# Reading a minibinder's interface with LoaP

The surface of antiterminator LoaP, from Paenibacillaceae, that this binder covers consists of two helical stretches and adjoining loop residues. It mixes nonpolar side chains with polar and acidic ones, and the 94-residue minibinder meets it with helices 1 and 3.

Target sequence: MDWYVLFVVTGQEDTIRSLINNYFEKSKLHAVVPKRKLTERKLGRSNEVCKVMFPGYVLLYGQINLEIYYDLKQIPGCYRLLNNINNSVDKGVKRNNISKEDIMEEGMRRENLFSIIEKKDMILLSQLINEEGVIERSNLYIKDAQIKVISGPLKGKETLIKKIDSRKGRARIVLNFMGEEKNLDVGIELSEK

Starting binder sequence: GEEELRQERFLEYIQGLATKALQLFKILEQEKEIDRGYLDEYLRVTQKAIDALEAQMEKYKDSKDPNNRRFYRRAKHAHRFHKKLRAQGLKKWN

The predicted pose of the binder on its target:
Amino acid sequence: MDWYVLFVVTGQEDTIRSLINNYFEKSKLHAVVPKRKLTERKLGRSNEVCKVMFPGYVLLYGQINLEIYYDLKQIPGCYRLLNNINNSVDKGVKRNNISKEDIMEEGMRRENLFSIIEKKDMILLSQLINEEGVIERSNLYIKDAQIKVISGPLKGKETLIKKIDSRKGRARIVLNFMGEEKNLDVGIELSEK
Amino acid sequence: GEEELRQERFLEYIQGLATKALQLFKILEQEKEIDRGYLDEYLRVTQKAIDALEAQMEKYKDSKDPNNRRFYRRAKHAHRFHKKLRAQGLKKWN
Repeated sequence: MDWYVLFVVTGQEDTIRSLINNYFEKSKLHAVVPKRKLTERKLGRSNEVCKVMFPGYVLLYGQINLEIYYDLKQIPGCYRLLNNINNSVDKGVKRNNISKEDIMEEGMRRENLFSIIEKKDMILLSQLINEEGVIERSNLYIKDAQIKVISGPLKGKETLIKKIDSRKGRARIVLNFMGEEKNLDVGIELSEK
Repeated sequence: GEEELRQERFLEYIQGLATKALQLFKILEQEKEIDRGYLDEYLRVTQKAIDALEAQMEKYKDSKDPNNRRFYRRAKHAHRFHKKLRAQGLKKWN
């Protein structure tokens, strides 16, 4: 079982996640769209919203075989499944009059598709998200210039916090995603203590 | 040539039906009470794709031309996809 990245039309992540999770048995493939729960003020009111963490991407957990690969290609708004198949395959297609699809099919039959998400990067992410893929708000207070997380996903992970915006109720954290550092704002609530 | 262009236009037509089906899937999934109009349209759209795909698959099933064989495979995969979508709609919302 590996983690894969599906590149999709921005704005369609949840619809595609829901379709995949209804279309496939969870034992074969499960889709996750990581989100962050934030507070926004509109018209003088504070509202809770969930925003997609990585726009244009759906994370897939499973073992993708040829059958699953072709089913995914039918989904509107799915651009491609990210993998390690390289330019050597493209050059082979041109020289040997063999389609790129045929070479991809052979690789899938041999289970040569590589996950591009390293397991170590998924461990941290999975510790932060709940069962629905959401990073909930964390409760914290500041005492003697120290940040103390009382509850929530940031508890025990205070070193991830780079910046706090107390007016907006947000903390900026750093995660690795697809080999790059990503700065993300996550929701916090400041307590009186 | 012209046949390859017709095949690509056909696959674009099928993609349009899949897009419409996905939009209806989103609506049906969000509603607490199923709107029969949206469900009927979902079933109609997926059936329309199935019927069109079956006609194309029959037309090309015995062709030895490499381009036609690739088209047949693409049509076969789309056919399975729309059949599963329709079956899920019947099971989930009918």

All structures and binding changes here come from computation, and none has been checked by experiment. Each variant is compared with the parent sequence, meaning the best design up to that point.

## 1. E29D and E31Q

Binder Glu29, in helix 1, hydrogen-bonds to target Ser18 and Asn22, while binder Glu31, in a loop, has no lasting contact. If this variant were made, would it lose grip on the target?

Result: No, its grip is predicted to tighten, and both mutations are carried forward. Asp29 keeps only the bond to target Ser18, and Gln31 stays out of contact, so the contacts do not explain the gain.

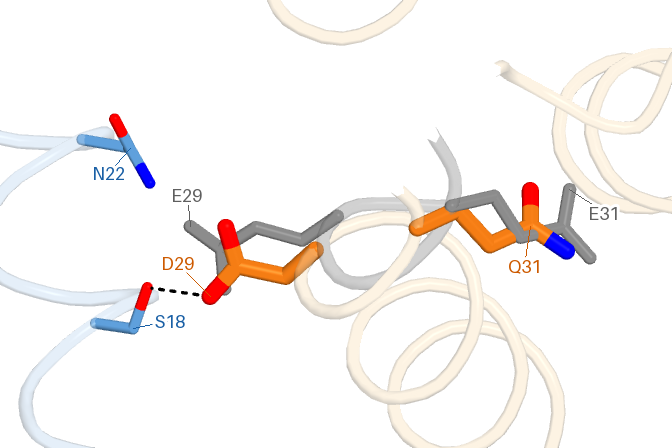
E29D and E31Q with target Ser18 and Asn22, showing old side chains in gray, new ones in orange and target residues in blue. Dashes in these pictures mark polar contacts in a single prediction; the text goes by what most predictions agree on, which may be fewer bonds.

## 2. A18M and K84M

Binder Ala18, in helix 1, rests against target Pro76. Binder Lys84, in helix 3, lies against target Tyr23 and hydrogen-bonds to its backbone. Is this variant expected to keep, gain or lose binding?

Result: It is expected to lose a great deal, and the parent sequence stays. The complex cannot be modelled reliably. Crowding at binder position 18 or loss of the lysine's polar contact could be responsible.

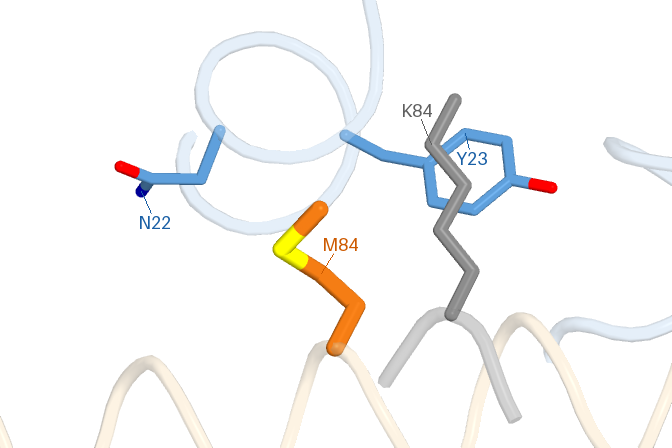
K84M with target Asn22 and Tyr23.

## 3. F81I

Binder Phe81, in helix 3, nestles among target Leu19, Tyr23, Gln74 and Ile75. Does F81I affect binding?

Result: It seems to: predicted binding weakens sharply, and the mutation is dropped. No dependable arrangement of the complex emerges. Isoleucine is also nonpolar, which suggests that the size and flat shape of the ring matter here.

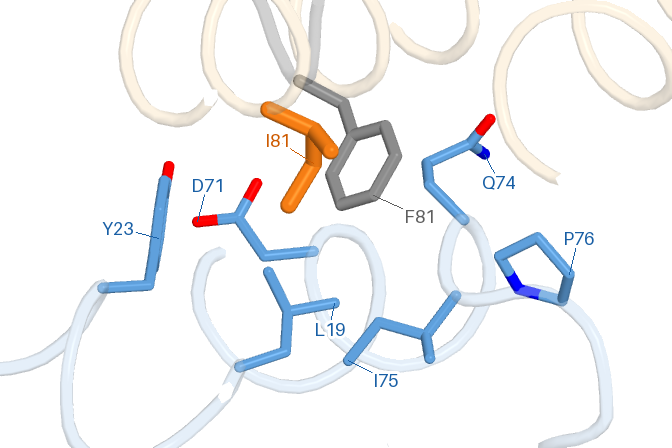
F81I with target Leu19, Tyr23, Gln74 and Ile75.

## 4. G16R and W93R

Neither binder Gly16, in helix 1, nor binder Trp93, in helix 3, touches the target consistently. A quick check on this pair: gain, loss, or wash?

Result: A predicted gain, and both mutations join the parent sequence. Neither arginine settles on the target, and binder Lys92 loses a hydrogen bond to target Asn22, so the contacts offer no explanation. Replacing a flexible glycine may steady the helix, but neither mutation can be credited alone.

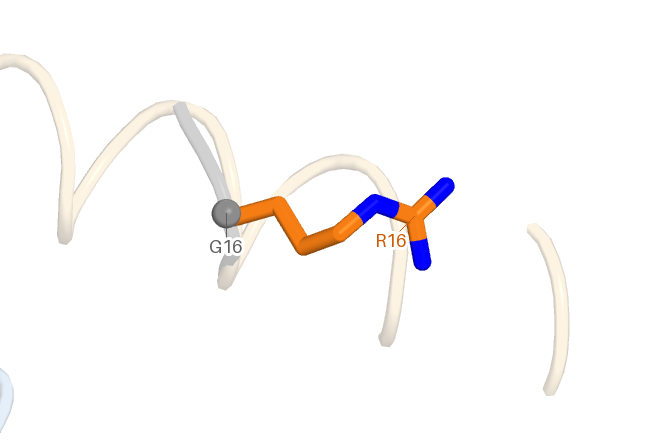
G16R, with no target residue near enough to draw.

## 5. F81W and Q88L

Binder Phe81 now touches target Tyr23, Gln74 and Ile75. Binder Gln88, in helix 3, leans on target Asn22 and hydrogen-bonds to its backbone. What is your verdict: a help, a hindrance, or neither?

Result: Neither, really, as modelled, so the parent sequence stands. Trp81 keeps the ring's contacts and adds target Leu19, while Leu88 touches target Asn22 without the bond. A larger aromatic appears tolerable, although the two mutations could offset each other.

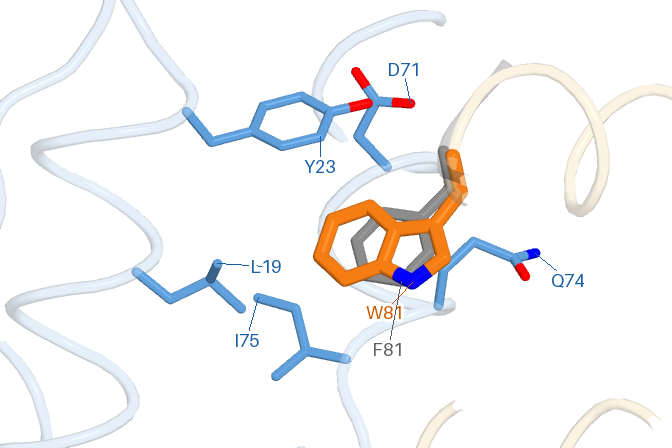
F81W with target Leu19, Tyr23, Gln74 and Ile75.

## 6. D29S and Q88R

Binder Asp29 hydrogen-bonds to target Ser18, and binder Gln88 to the backbone of target Asn22. Would this variant lose grip on the target?

Result: Yes, its computed grip loosens, and it is set aside. Ser29 loses contact, while Arg88 lies against target Tyr23 and bonds to its backbone. The binder shifts, making some new contacts but pulling its Ala18 and Leu22 off target Pro76. That lost packing may be the cost, and either mutation could cause it.

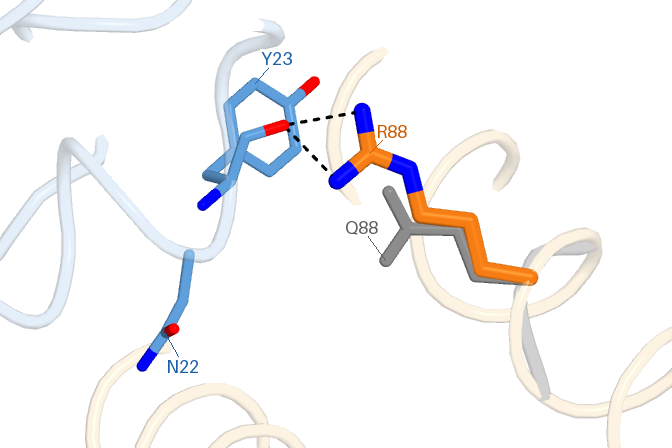
Q88R with target Asn22 and Tyr23, the old binder overlaid on the new pose.

## 7. T19R and I34V

Binder Thr19, in helix 1, touches target Pro76, while binder Ile34, in a loop, has no regular partner on the target. Should we expect binding to be kept, gained or lost?

Result: It is predicted to be kept, and the parent sequence is unchanged. Arg19 still touches target Pro76 and Val34 remains uninvolved, so the interface probably changes little.

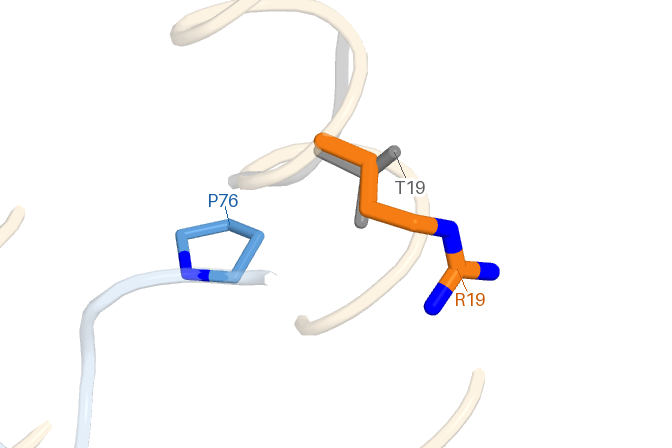
T19R with target Pro76.

## 8. L22T

Binder Leu22, in helix 1, spans target Thr15, Leu19 and Pro76. Can you tell whether L22T affects binding?

Result: It seems to: modelled binding weakens, so leucine stays. Binder Thr22 reaches only target Pro76. The shorter, more polar side chain probably cannot cover this largely nonpolar patch.

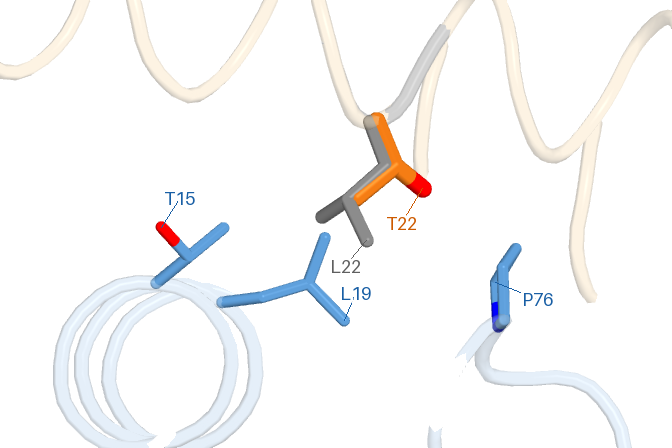
L22T with target Thr15, Leu19 and Pro76.

## 9. D29N and K84I

Binder Asp29 bonds to target Ser18, and binder Lys84 lies along target Tyr23. Is this variant a gain, a loss, or a wash?

Result: A large predicted loss, and neither mutation is kept. The binder's placement is too uncertain to assign contacts. Both variants that replace Lys84 fare badly, hinting that its charge suits the nearby target Asp71, but each carries a second mutation.

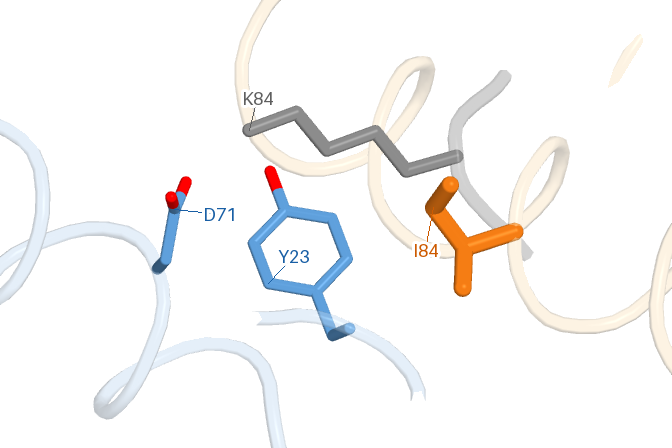
K84I with target Tyr23 and Asp71.

## 10. Q88I

Binder Gln88 sits against target Asn22 and hydrogen-bonds to its backbone. Would you judge Q88I a help, a hindrance, or neither?

Result: A help to predicted binding, and Q88I enters the parent sequence. Ile88 gives up the bond but presses against both Asn22 and Tyr23 of the target, and binder Leu85 now meets target Leu19. Snug nonpolar packing may be worth more here than a hydrogen bond that water can also supply.

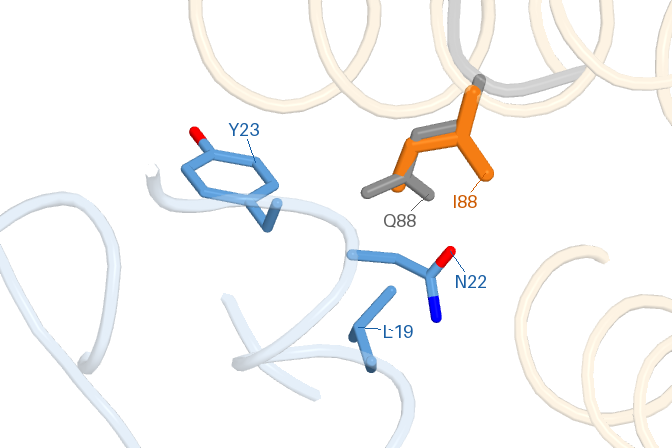
Q88I with target Leu19, Asn22 and Tyr23.

## 11. F81A

Binder Phe81 fits against target Tyr23, Gln74 and Ile75. If the F81A variant were made, would it lose grip?

Result: Yes, its predicted grip loosens greatly, and phenylalanine is retained. Ala81 touches only target Gln74, and binder Leu22 loses target Leu19. Removing the ring probably leaves a gap that also unsettles neighboring packing.

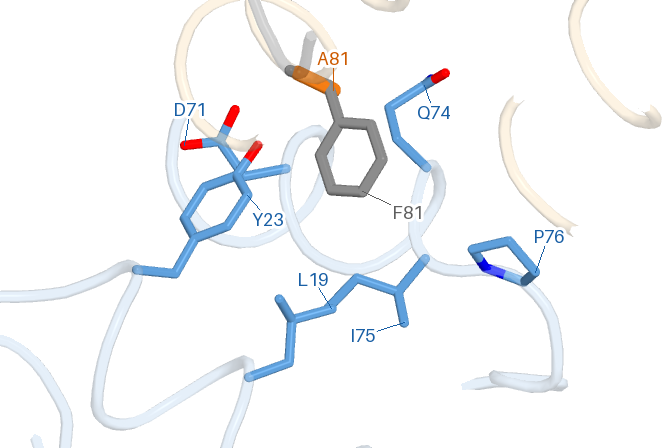
F81A with target Leu19, Tyr23, Gln74 and Ile75.

## 12. R16E

Binder Arg16 makes no persistent contact with the target. Is R16E expected to keep, gain or lose binding?

Result: It is expected to keep it, and the parent sequence retains arginine. Glu16 is likewise out of contact, though binder Thr19 picks up target Pro76. Since reversing the charge matters so little, the gain in variant 4 probably does not rest on a positive charge here.

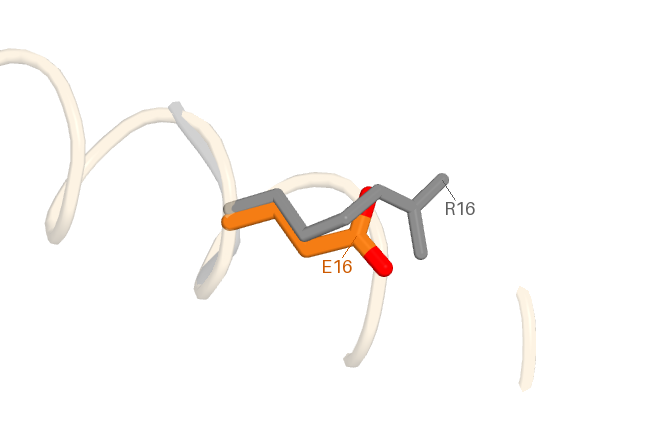
R16E, with no target residue within drawing range.

## 13. L22Y

Binder Leu22 covers target Thr15, Leu19 and Pro76. Does L22Y alter how well the binder holds the target?

Result: It doesn't appear to: computed binding is about level, and leucine stays. Tyr22 keeps those contacts, adds target Gln12 and Ile16, and hydrogen-bonds to that glutamine. Binder Phe25 gains target Thr15, but binder Ala18 loses target Pro76. There seems to be room for a ring, with gains and losses balancing.

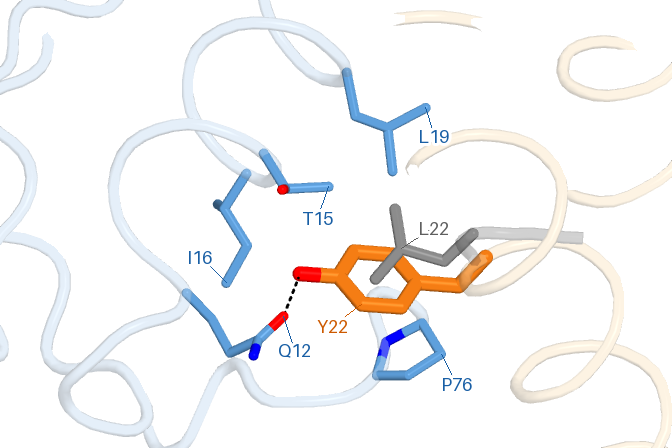
L22Y with target Gln12, Thr15, Ile16, Leu19 and Pro76.

## 14. R70E and I88R

Binder Arg70, in helix 3, has no stable contact, while binder Ile88 rests on target Asn22 and Tyr23. Quick check: gain, loss, or wash?

Result: A heavy predicted loss, so the variant is discarded. Glu70 stays out of contact, and Arg88 again meets target Tyr23 and bonds to its backbone. The binder shifts, and its Ala18 and Leu22 leave target Pro76. The resemblance to variant 6 suggests that Arg88 displaces the binder, although it is never tested alone.

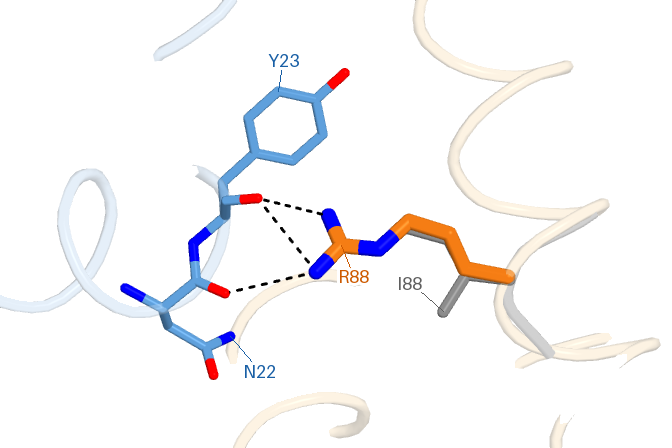
I88R with target Asn22 and Tyr23, the old binder overlaid on the new pose.

## 15. L22V and F81L

Binder Leu22 contacts target Thr15, Leu19 and Pro76, and binder Phe81 contacts target Tyr23, Gln74 and Ile75. Could you give a verdict: a help, a hindrance, or neither?

Result: A hindrance, by prediction, and the parent sequence stands. Val22 keeps only target Pro76, and Leu81 misses target Ile75. Binder His77 gains target Gln74, but binder Ile88 loses target Tyr23, and the salt bridge from binder Lys84 to target Asp71 breaks. Both smaller side chains probably underfill their sites.

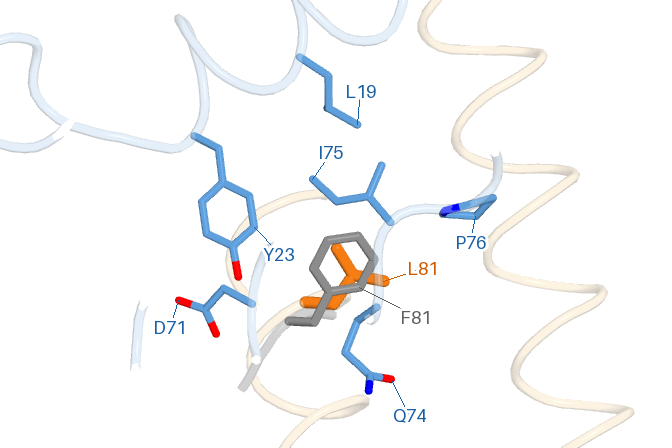
F81L with target Tyr23, Asp71, Gln74 and Ile75.

## 16. K26R and F81V

Binder Lys26, in helix 1, touches target Thr15, and binder Phe81 sits against target Tyr23, Gln74 and Ile75. Would this variant lose its hold?

Result: Yes, its modelled hold is far looser, and it is not kept. Arg26 still touches target Thr15, while Val81 trades target Ile75 for Asp71. Binder Leu22 loses target Leu19, and binder Lys84 loses its salt bridge. Given F81I and F81A, valine is the likelier cause.

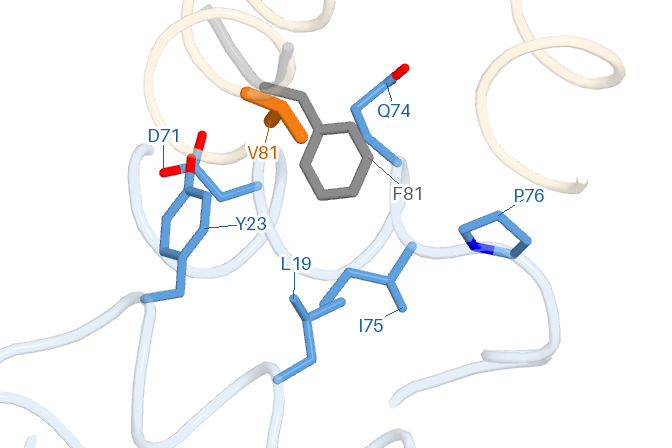
F81V with target Tyr23, Asp71, Gln74 and Ile75.

## 17. F25A and F81Y

Binder Phe25, in helix 1, lies across target Ser18, Leu19 and Asn22, and binder Phe81 meets target Tyr23, Gln74 and Ile75. Is binding likely to be kept, gained or lost?

Result: Some is predicted to be lost, so both phenylalanines stay. Ala25 no longer reaches the target, whereas Tyr81 keeps the ring's contacts and adds target Leu19. Binder Lys84 loses its salt bridge, and binder Leu85 loses target Leu19. The missing ring at position 25 is a plausible cause, though tyrosine may contribute.

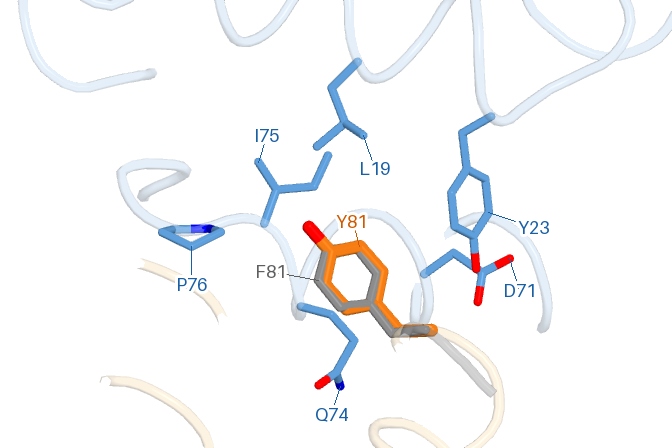
F81Y with target Leu19, Tyr23, Gln74 and Ile75.

## 18. F25N

The ring of binder Phe25 covers target Ser18, Leu19 and Asn22. Does F25N affect binding?

Result: It seems to: predicted binding weakens, and the parent sequence remains. Asn25 hydrogen-bonds to target Ser18 and Asn22 and still touches target Leu19. Binder Lys26 and Asp29 also gain bonds, to target Thr15 and Asn22 respectively. These polar contacts apparently cannot replace the surface that a ring buries.

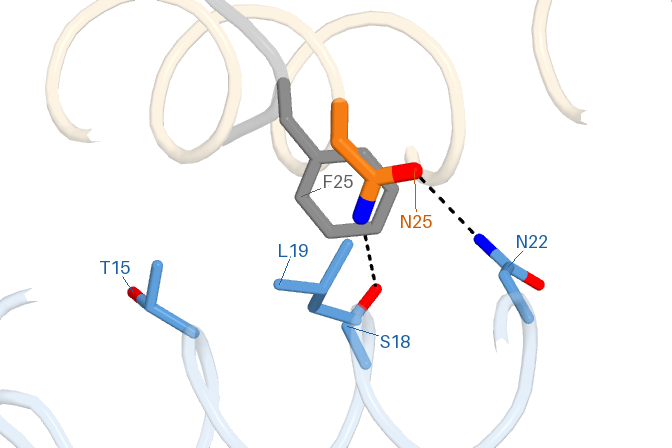
F25N with target Thr15, Ser18, Leu19 and Asn22.

## What this target wants from a binder

The best design overall is variant 10, which carries E29D, E31Q, G16R, W93R and Q88I. It is predicted to bind far better than the start, and its interface is modelled with confidence.

Final binder sequence: GEEELRQERFLEYIQRLATKALQLFKILDQQKEIDRGYLDEYLRVTQKAIDALEAQMEKYKDSKDPNNRRFYRRAKHAHRFHKKLRAIGLKKRN

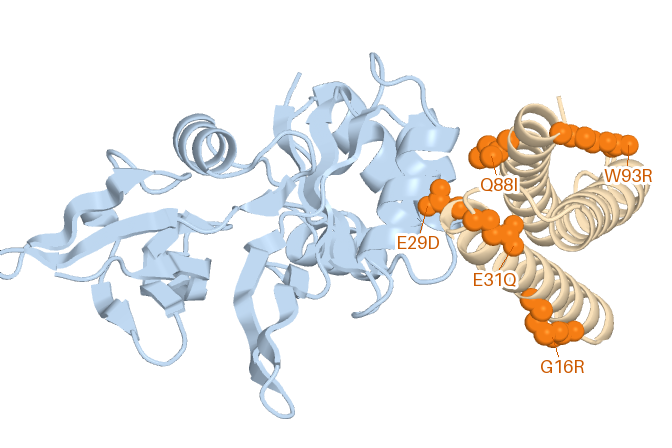
The whole final complex, with the target pale blue, the binder pale orange and side chains that differ from the start as orange spheres.

On binder helix 3, the predictions favor an aromatic ring at position 81, against target Tyr23, Gln74 and Ile75, and isoleucine at position 88, against target Asn22 and Tyr23. The best design also places binder His77 on target Tyr70 and binder Leu85 on target Leu19. Its Arg80 and Lys84 form salt bridges with target Asp71, and Arg80 also pairs with target Glu67.

On binder helix 1, they favor a bulky residue at position 22, leucine or tyrosine, spanning target Thr15, Leu19 and Pro76, and phenylalanine at position 25, over target Ser18, Leu19 and Asn22. Keeping binder Ala18, Asp29 and Lys84 looks prudent, though that evidence comes only from paired mutations.

The predictions disfavor small or aliphatic residues at binder position 81, short ones at 22, loss of the ring at 25 and, probably, arginine at 88. On this surface, they generally reward well-fitted nonpolar packing more than extra hydrogen bonds.